Edits to a minibinder against a bacterial transcriptional regulator

The target is a bacterial transcriptional regulator, possibly a single domain of it.

Target sequence: MTTVFIAGSINIKNLDRKVKDRIDKVVDQKLDIVVGDADGADTSIQNHLFSKGAGQVTVYCSGASARNNVGDWPQTNVEPPFTPGTRAFFTAKDIEMAKVADYGLMVWDAKSTGTLSNVIELLNRKKKSVVFVNKEKDFKTVGDVEQLIHLVACMSDHAKRKAEEKIDLSEKINALRQTSMFA

Starting binder sequence: MRRNIKERYEEFISRFSDFDPDDVRLLTDFFNDNDPDLTTFDDVRAFFTVFGLDDDFFDRLRDFYDA

Modelled complex:
């Protein structure tokens, strides 16, 4: 049973038609879906899943209560052993979704480090993602570190510097290179 | 004994050359990354679905495997 982790950038409020069409295919094939509870892309994804009548959805949240669960789907409450308000606390639900999913389907504004971290976490687990880059209106496959580098090339210099500051992007890429040499 | 799905796939792509090279590369990586003894056609269809690979490619591969 294939599970798809569907997520995206908090600043994306409206899903492109190409994204909706891809989600429709996932639903039509009866694949399992894990999705977060955040505003932005998570809510837009949930709204689309609800309008499609999707039933194989699990909503993940940090803590006891999901902020958004439009379809009243089953919920997984992730209780991280980190201080609330930290990056580690907020990313714990995303790490759990990357752990249980087989593939990622990401909607990305070419800036968000949260969405980029999802892609990297999946790669660390030897799992492929497809990433819709909103400004390019096209999907990019990320199945290895070289494809991740090509994805990062979509970012402005400013966005890359922010990603370096927030998630140590160069270090994560180097770690993936070392792992791929031994796979 | 029937060849596993990866071995049939390799035979399939050796006989036919009219496929998108990017799709062939992606699907070849899929079969290299997954245990061929545990991989089903449902797994392959799910991969095609998520990554947007050509439905005609999947149908032809399935038909070749079943032949």
């Amino acid at each position: 049973m294939t599970t798809v982790f569907i997520a995206g950038s908090i600043n994306i409020k409206n899903l492109d038609r190409k994204v909706k069409d891809r989600i429709d295919k996932v639903v039509d094939q009866k694949l399992d879906i894990v999705v977060g509870d955040a505003d932005g892309a998570d809510t837009s994804i949930q709204n689309h899943l609800f309008s499609k009548g999707a039933g194989q959805v699990t909503v993940y949240c940090s803590g006891a209560s999901a902020r958004n669960n439009v379809g009243d789907w089953p919920q997984t409450n992730v209780e991280p052993p980190f201080t609330p308000g930290t990056r580690a606390f907020f990313t714990a639900k995303d790490i759990e979704m990357a752990k249980v999913a087989d593939y990622g389907l990401m909607v990305w504004d070419a800036k968000s480090t949260g969405t980029l971290s999802n892609v990297i976490e999946l790669l660390n687990r030897k799992k492929k993602s497809v990433v819709f880059v909103n400004k390019e209106k096209d999907f990019k496959t990320v199945g290895d570190v070289e494809q991740l580098i090509h994805l990062v090339a979509c970012m402005s210099d400013h966005a890359k510097r922010k990603a370096e500051e927030k998630i140590d992007l160069s270090e994560k890429i180097n770690a993936l290179r070392q792992t791929s040499m031994f796979a | 004994m029937r060849r596993n799905i990866k071995e049939r796939y390799e035979e399939f792509i050796s006989r036919f050359s009219d496929f998108d090279p990017d799709d062939v590369r992606l699907l070849t990586d899929f079969f290299n990354d997954n245990d061929p003894d545990l991989t089903t056609f449902d797994d392959v269809r799910a991969f095609f679905t998520v990554f947007g690979l050509d439905d005609d490619f999947f149908d032809r591969l399935r038909d070749f495997y079943d032949a």

All structures and binding effects are computed, not measured.

D29L/G52R is predicted to be unfavorable for binding. Leucine at position 29, in binder helix 2, removes a negative charge near target D144 but only grazes that residue and K128. The loop arginine, like the glycine before it, scarcely reaches target R22. Binder T49 gains target L31 while binder L26 loses target K128, and neither edit can be singled out.

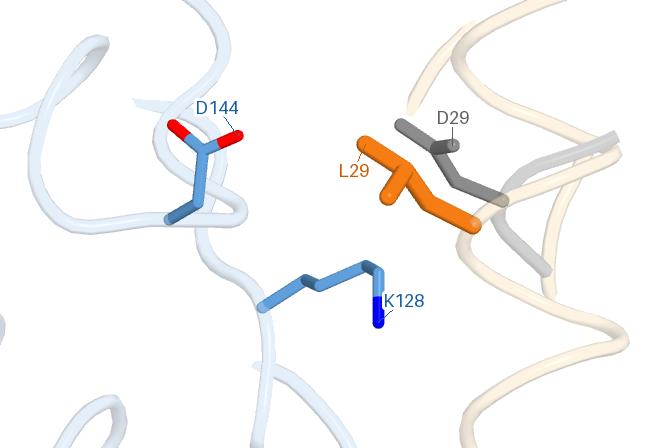
D29L beside target K128 and D144, with the old side chain gray, the new one orange and target residues blue. Each close-up shows one of several predicted models, with close polar atoms joined by dashes; only those that persist from model to model count as bonds in the text.

F19L/D66N is a predicted winner for binding the target and becomes the parent sequence. Neither position, in a loop and helix 4 respectively, has a steady target contact before or after. Binder L26 and F47 both lose their packing against target K128, so the contacts do not explain the gain.

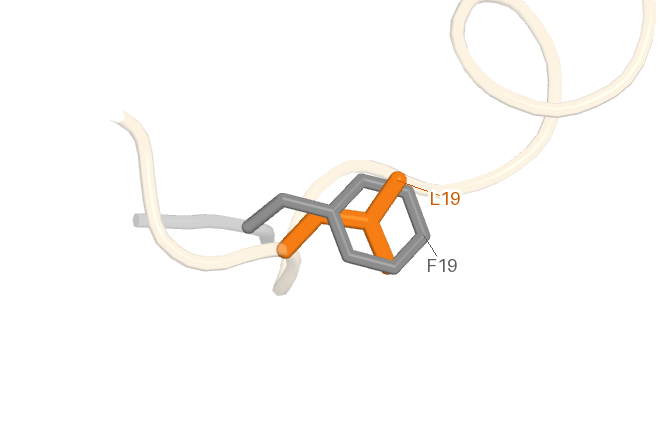
F19L, with no target residue close enough to be drawn.

For L26N/V50F/F51S, computed binding is much weaker, and no reliable complex is obtained. In the parent sequence, L26 rests on target T141. In binder helix 3, V50 packs against target V4 and Y103, and F51 spans target Y103, K128, S129, V130 and T141. Serine probably leaves that broad patch uncovered, while phenylalanine may crowd position 50.

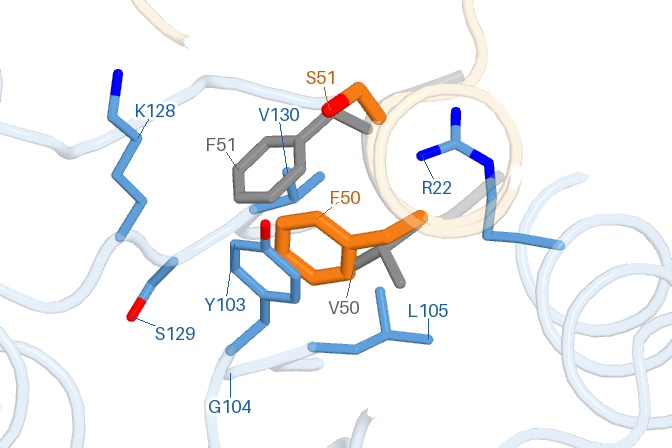
V50F/F51S with target R22, Y103, K128, S129 and V130.

M1Q/N4T/T49V is favorable in the prediction, and all three edits are carried forward. Positions 1 and 4 make no lasting target contact. V49, in helix 3, meets the same target residues as threonine, K25, V26 and Q29, and binder F47 regains target K128. Exchanging a hydroxyl for a methyl plausibly suits V26 and the aliphatic stems of its neighbors, although T49V is not tested alone.

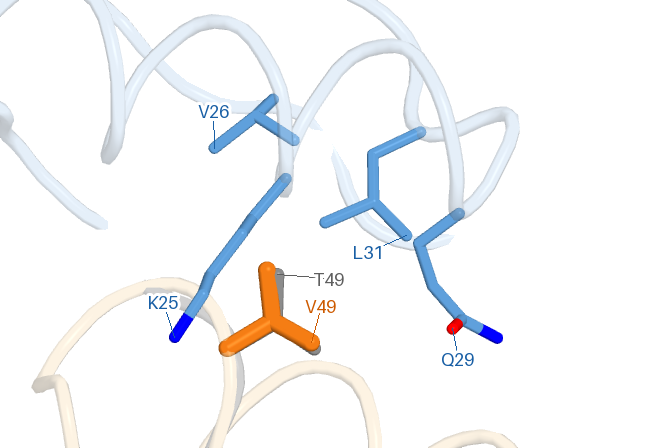
T49V with target K25, V26, Q29 and L31.

R25H/A46F counts as a loss for predicted binding. Histidine in helix 2 brushes target Q147, as arginine did. F46, in helix 3, keeps alanine's contacts with target T2 and L31, but adjacent binder R45 leaves target Q29. The ring may disturb the seating of the helix without finding new partners.

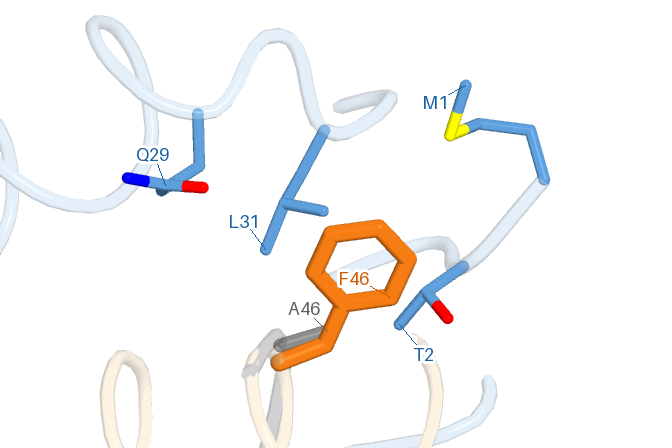
A46F with target M1, T2, Q29 and L31.

L26F/F30E/A46G gives weaker computed binding. F26 adds target K128 to the T141 contact, and E30 replaces a glancing contact with a hydrogen bond to target Y103 and a salt bridge to K128. However, G46 nearly loses target T2 and L31, binder F51 leaves target T141, and binder D37 approaches the like-charged target D102. These costs apparently outweigh the new bonds.

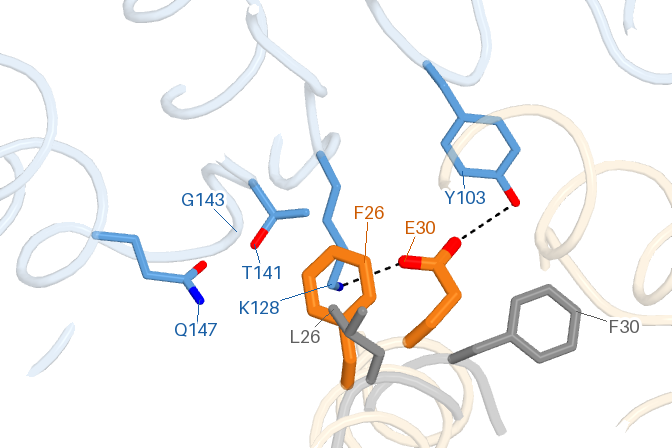
L26F/F30E with target Y103, K128, T141 and Q147.

D42A/R45L has essentially no predicted effect, and the parent sequence is retained. Both positions lie in helix 3. Position 42 has no steady target partner, and leucine packs against target Q29 as arginine did, suggesting that this contact needs no positive charge.

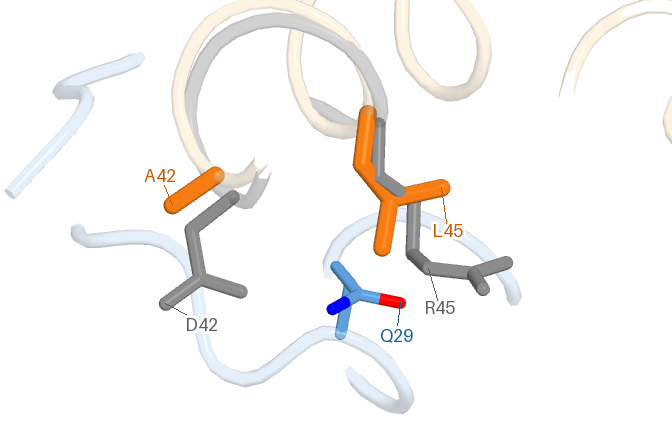
D42A/R45L with target Q29.

L26Y/F47D is a heavy loser for modelled binding and yields no dependable pose. The edits replace the leucine on target T141 and the helix 3 ring that packs against target Y103 and K128. Aspartate could in principle pair with lysine, but it probably cannot substitute for that nonpolar surface. The tyrosine's share of the loss is unknown.

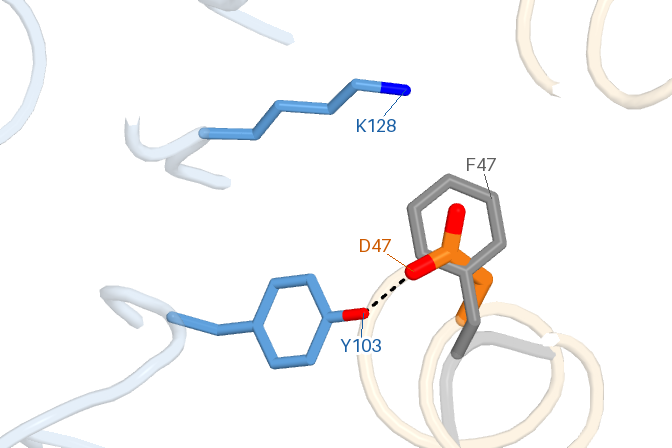
F47D with target Y103 and K128.

For N34R/R45L, the computation gives weaker binding. L45 again keeps target Q29. The loop residue 34, previously out of contact, now skims target Y103, and binder L26 loses target T141. Because R45L is tolerated alongside D42A, N34R is the likelier cause.

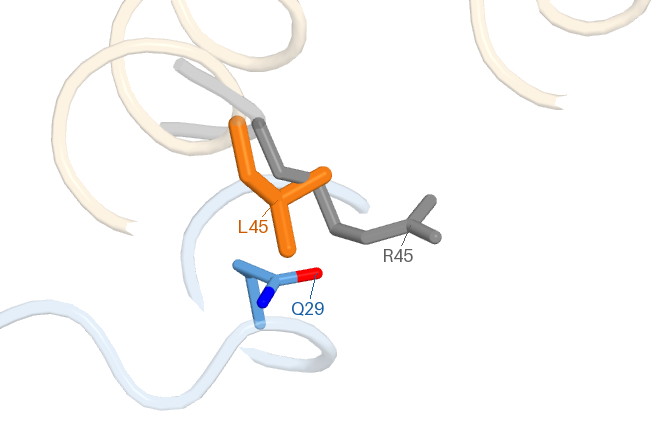
R45L with target Q29.

F47Y/V49R is predicted to be strongly unfavorable. Y47 preserves the packing against target Y103 and K128, whereas R49 keeps target K25 and Q29 but loses V26. Arginine gives up a hydrophobic contact and brings positive charge beside a lysine, which may account for the loss, though the added tyrosine hydroxyl could also contribute.

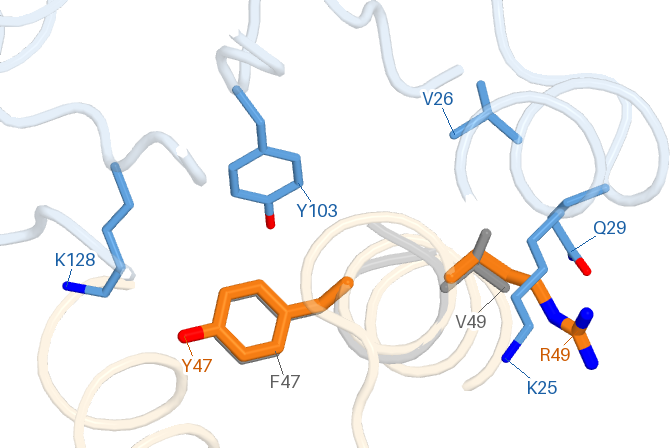
F47Y/V49R with target K25, V26, Q29, Y103 and K128.

R25I/R45P is a large loss for predicted binding. I25 gives up a marginal contact with target Q147, and P45 hardly reaches target Q29. Proline lacks a backbone amide hydrogen and may distort helix 3 just ahead of its main contact residues.

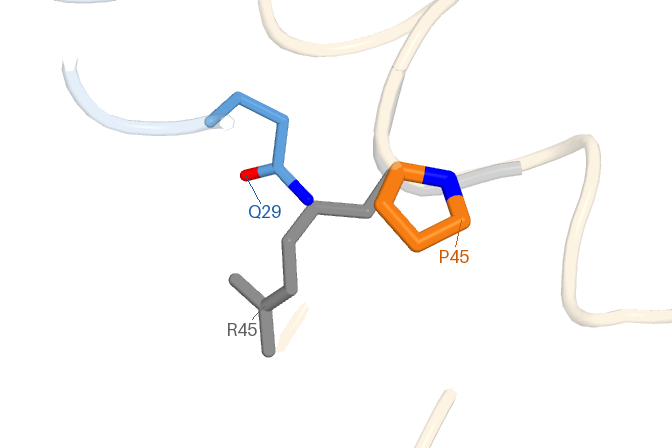
R45P with target Q29.

L27A/D29S gives tighter computed binding, and both helix 2 edits enter the parent sequence. Position 27 has no steady target contact in either form. S29 donates or accepts a polar interaction where aspartate made only a faint contact, forming a hydrogen bond with target K128. That bond is a plausible source of the gain, but an indirect effect of L27A cannot be excluded.

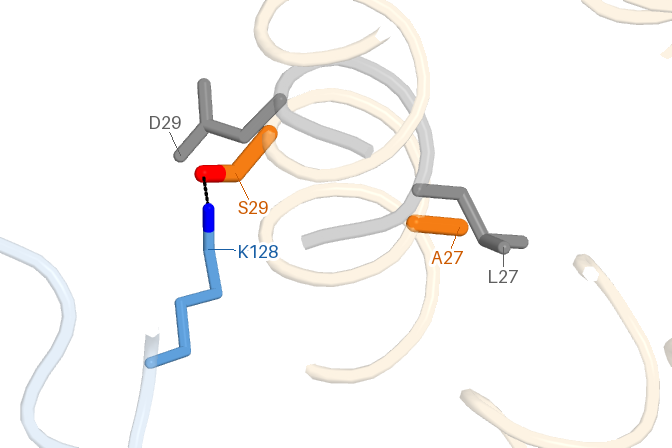
L27A/D29S with target K128.

A46Q/F51M/G52K is highly unfavorable in the model. Q46 keeps target T2 and L31 and adds a hydrogen bond to T2. K52 packs against target F139 and R22, placing like charges together. Binder R25 also gains a salt bridge to target D144, and binder L26 regains target K128. Yet M51 loses target Y103, and binder R45 and V49 lose target Q29 and V26, respectively. The peripheral gains seem unable to offset poorer packing along helix 3.

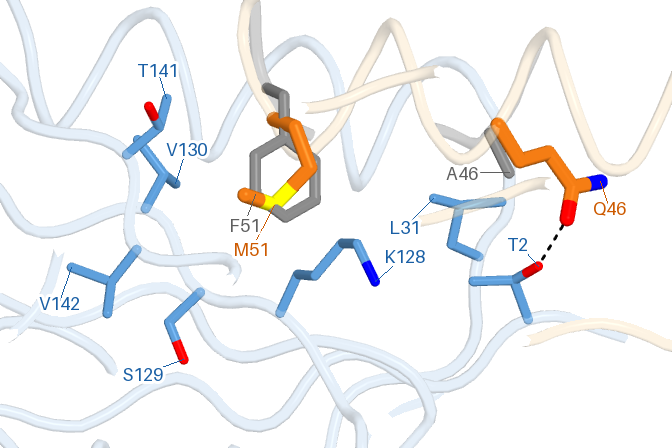
A46Q/F51M with target T2, L31, K128, S129, V130 and T141.

R25Q/F30Q/F51E is a major loser for predicted binding, with no credible placement on the target. In the parent sequence, R25 has no steady contact and F30 only brushes target Y103 and K128. F51E is therefore the leading suspect, since it replaces an extensively packed ring with a charge that would be costly to bury.

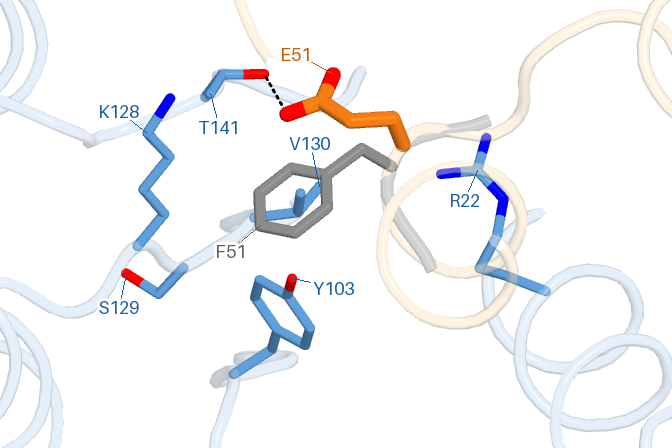
F51E with target R22, Y103, K128, S129, V130 and T141.

For A46G/V50L/F51M, computed binding is far weaker. G46 again all but releases target T2 and L31. L50 keeps target V4, Y103 and the backbone hydrogen bond to R22, and extends to V130. M51 retains only target K128 and S129. Both methionine variants lose the contact between position 51 and Y103, suggesting that a flexible chain is a poor replacement for the ring.

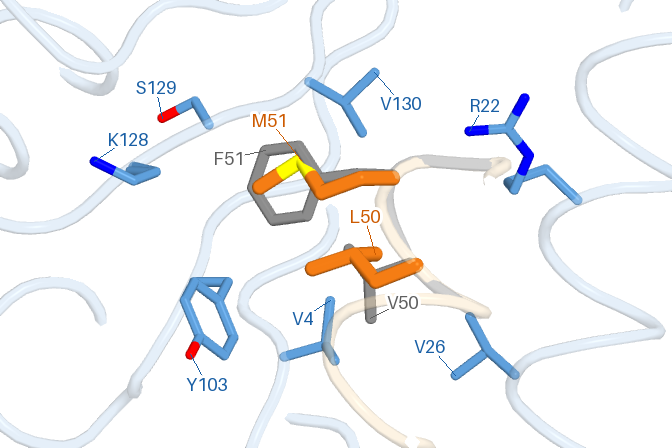
V50L/F51M with target V4, R22, Y103, K128, S129 and V130.

A46V/F47L is predicted to be very unfavorable. V46 keeps target T2 but trades L31 for Y103. L47 holds neither target Y103 nor K128, and binder V50 also loses Y103. Hydrophobicity alone seems insufficient at position 47, although the branched valine may also shift the helix.

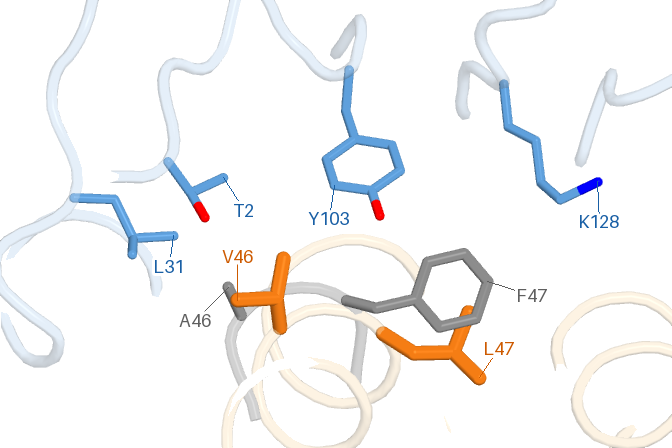
A46V/F47L with target T2, L31, Y103 and K128.

F30I/A46Y/V50W loses heavily in predicted binding, and its complex cannot be modelled with confidence. F30 makes only light contacts in the parent sequence, whereas A46 fits against target T2 and L31, and V50 against target V4 and Y103. Large rings at both compact sites probably prevent helix 3 from seating.

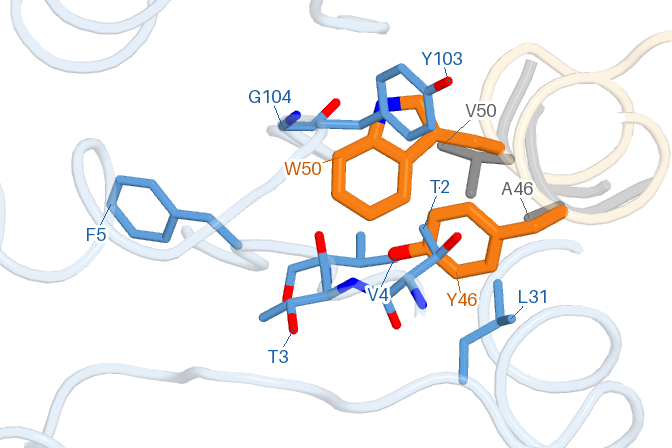
A46Y/V50W laid onto the earlier design's pose, with target T2, V4, L31 and Y103.

The best design combines M1Q/N4T/F19L/L27A/D29S/T49V/D66N. It has a confidently modelled interface and far better predicted binding than the starting binder.

Final binder sequence: QRRTIKERYEEFISRFSDLDPDDVRLATSFFNDNDPDLTTFDDVRAFFVVFGLDDDFFDRLRDFYNA

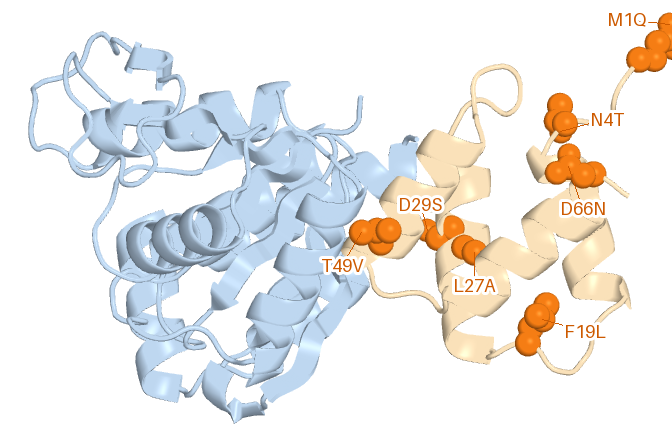
The final complex, with the target pale blue, the binder pale orange and side chains that differ from the start as orange spheres.

The predictions favor an interface carried by a largely nonpolar face of binder helix 3, although every variant combines edits and individual preferences remain inferences. Phenylalanine is favored at 47, against target Y103 and K128, and at 51, across Y103, K128, S129, V130 and T141. Compact residues complete the face: alanine at 46 against target T2 and L31, valine at 49 against K25, V26 and Q29, and valine at 50 against V4 and Y103, with its backbone hydrogen-bonded to R22. Position 45 accepts arginine or leucine against target Q29. From helix 2, binder S29 and D33 engage target K128 through a hydrogen bond and a salt bridge.

The predictions disfavor variants that replace either key phenylalanine, put glycine or larger residues at 46, enlarge 50, introduce charge at 49 or 52, or place proline in helix 3. Added polar contacts at the edge do not appear to compensate for lost central packing.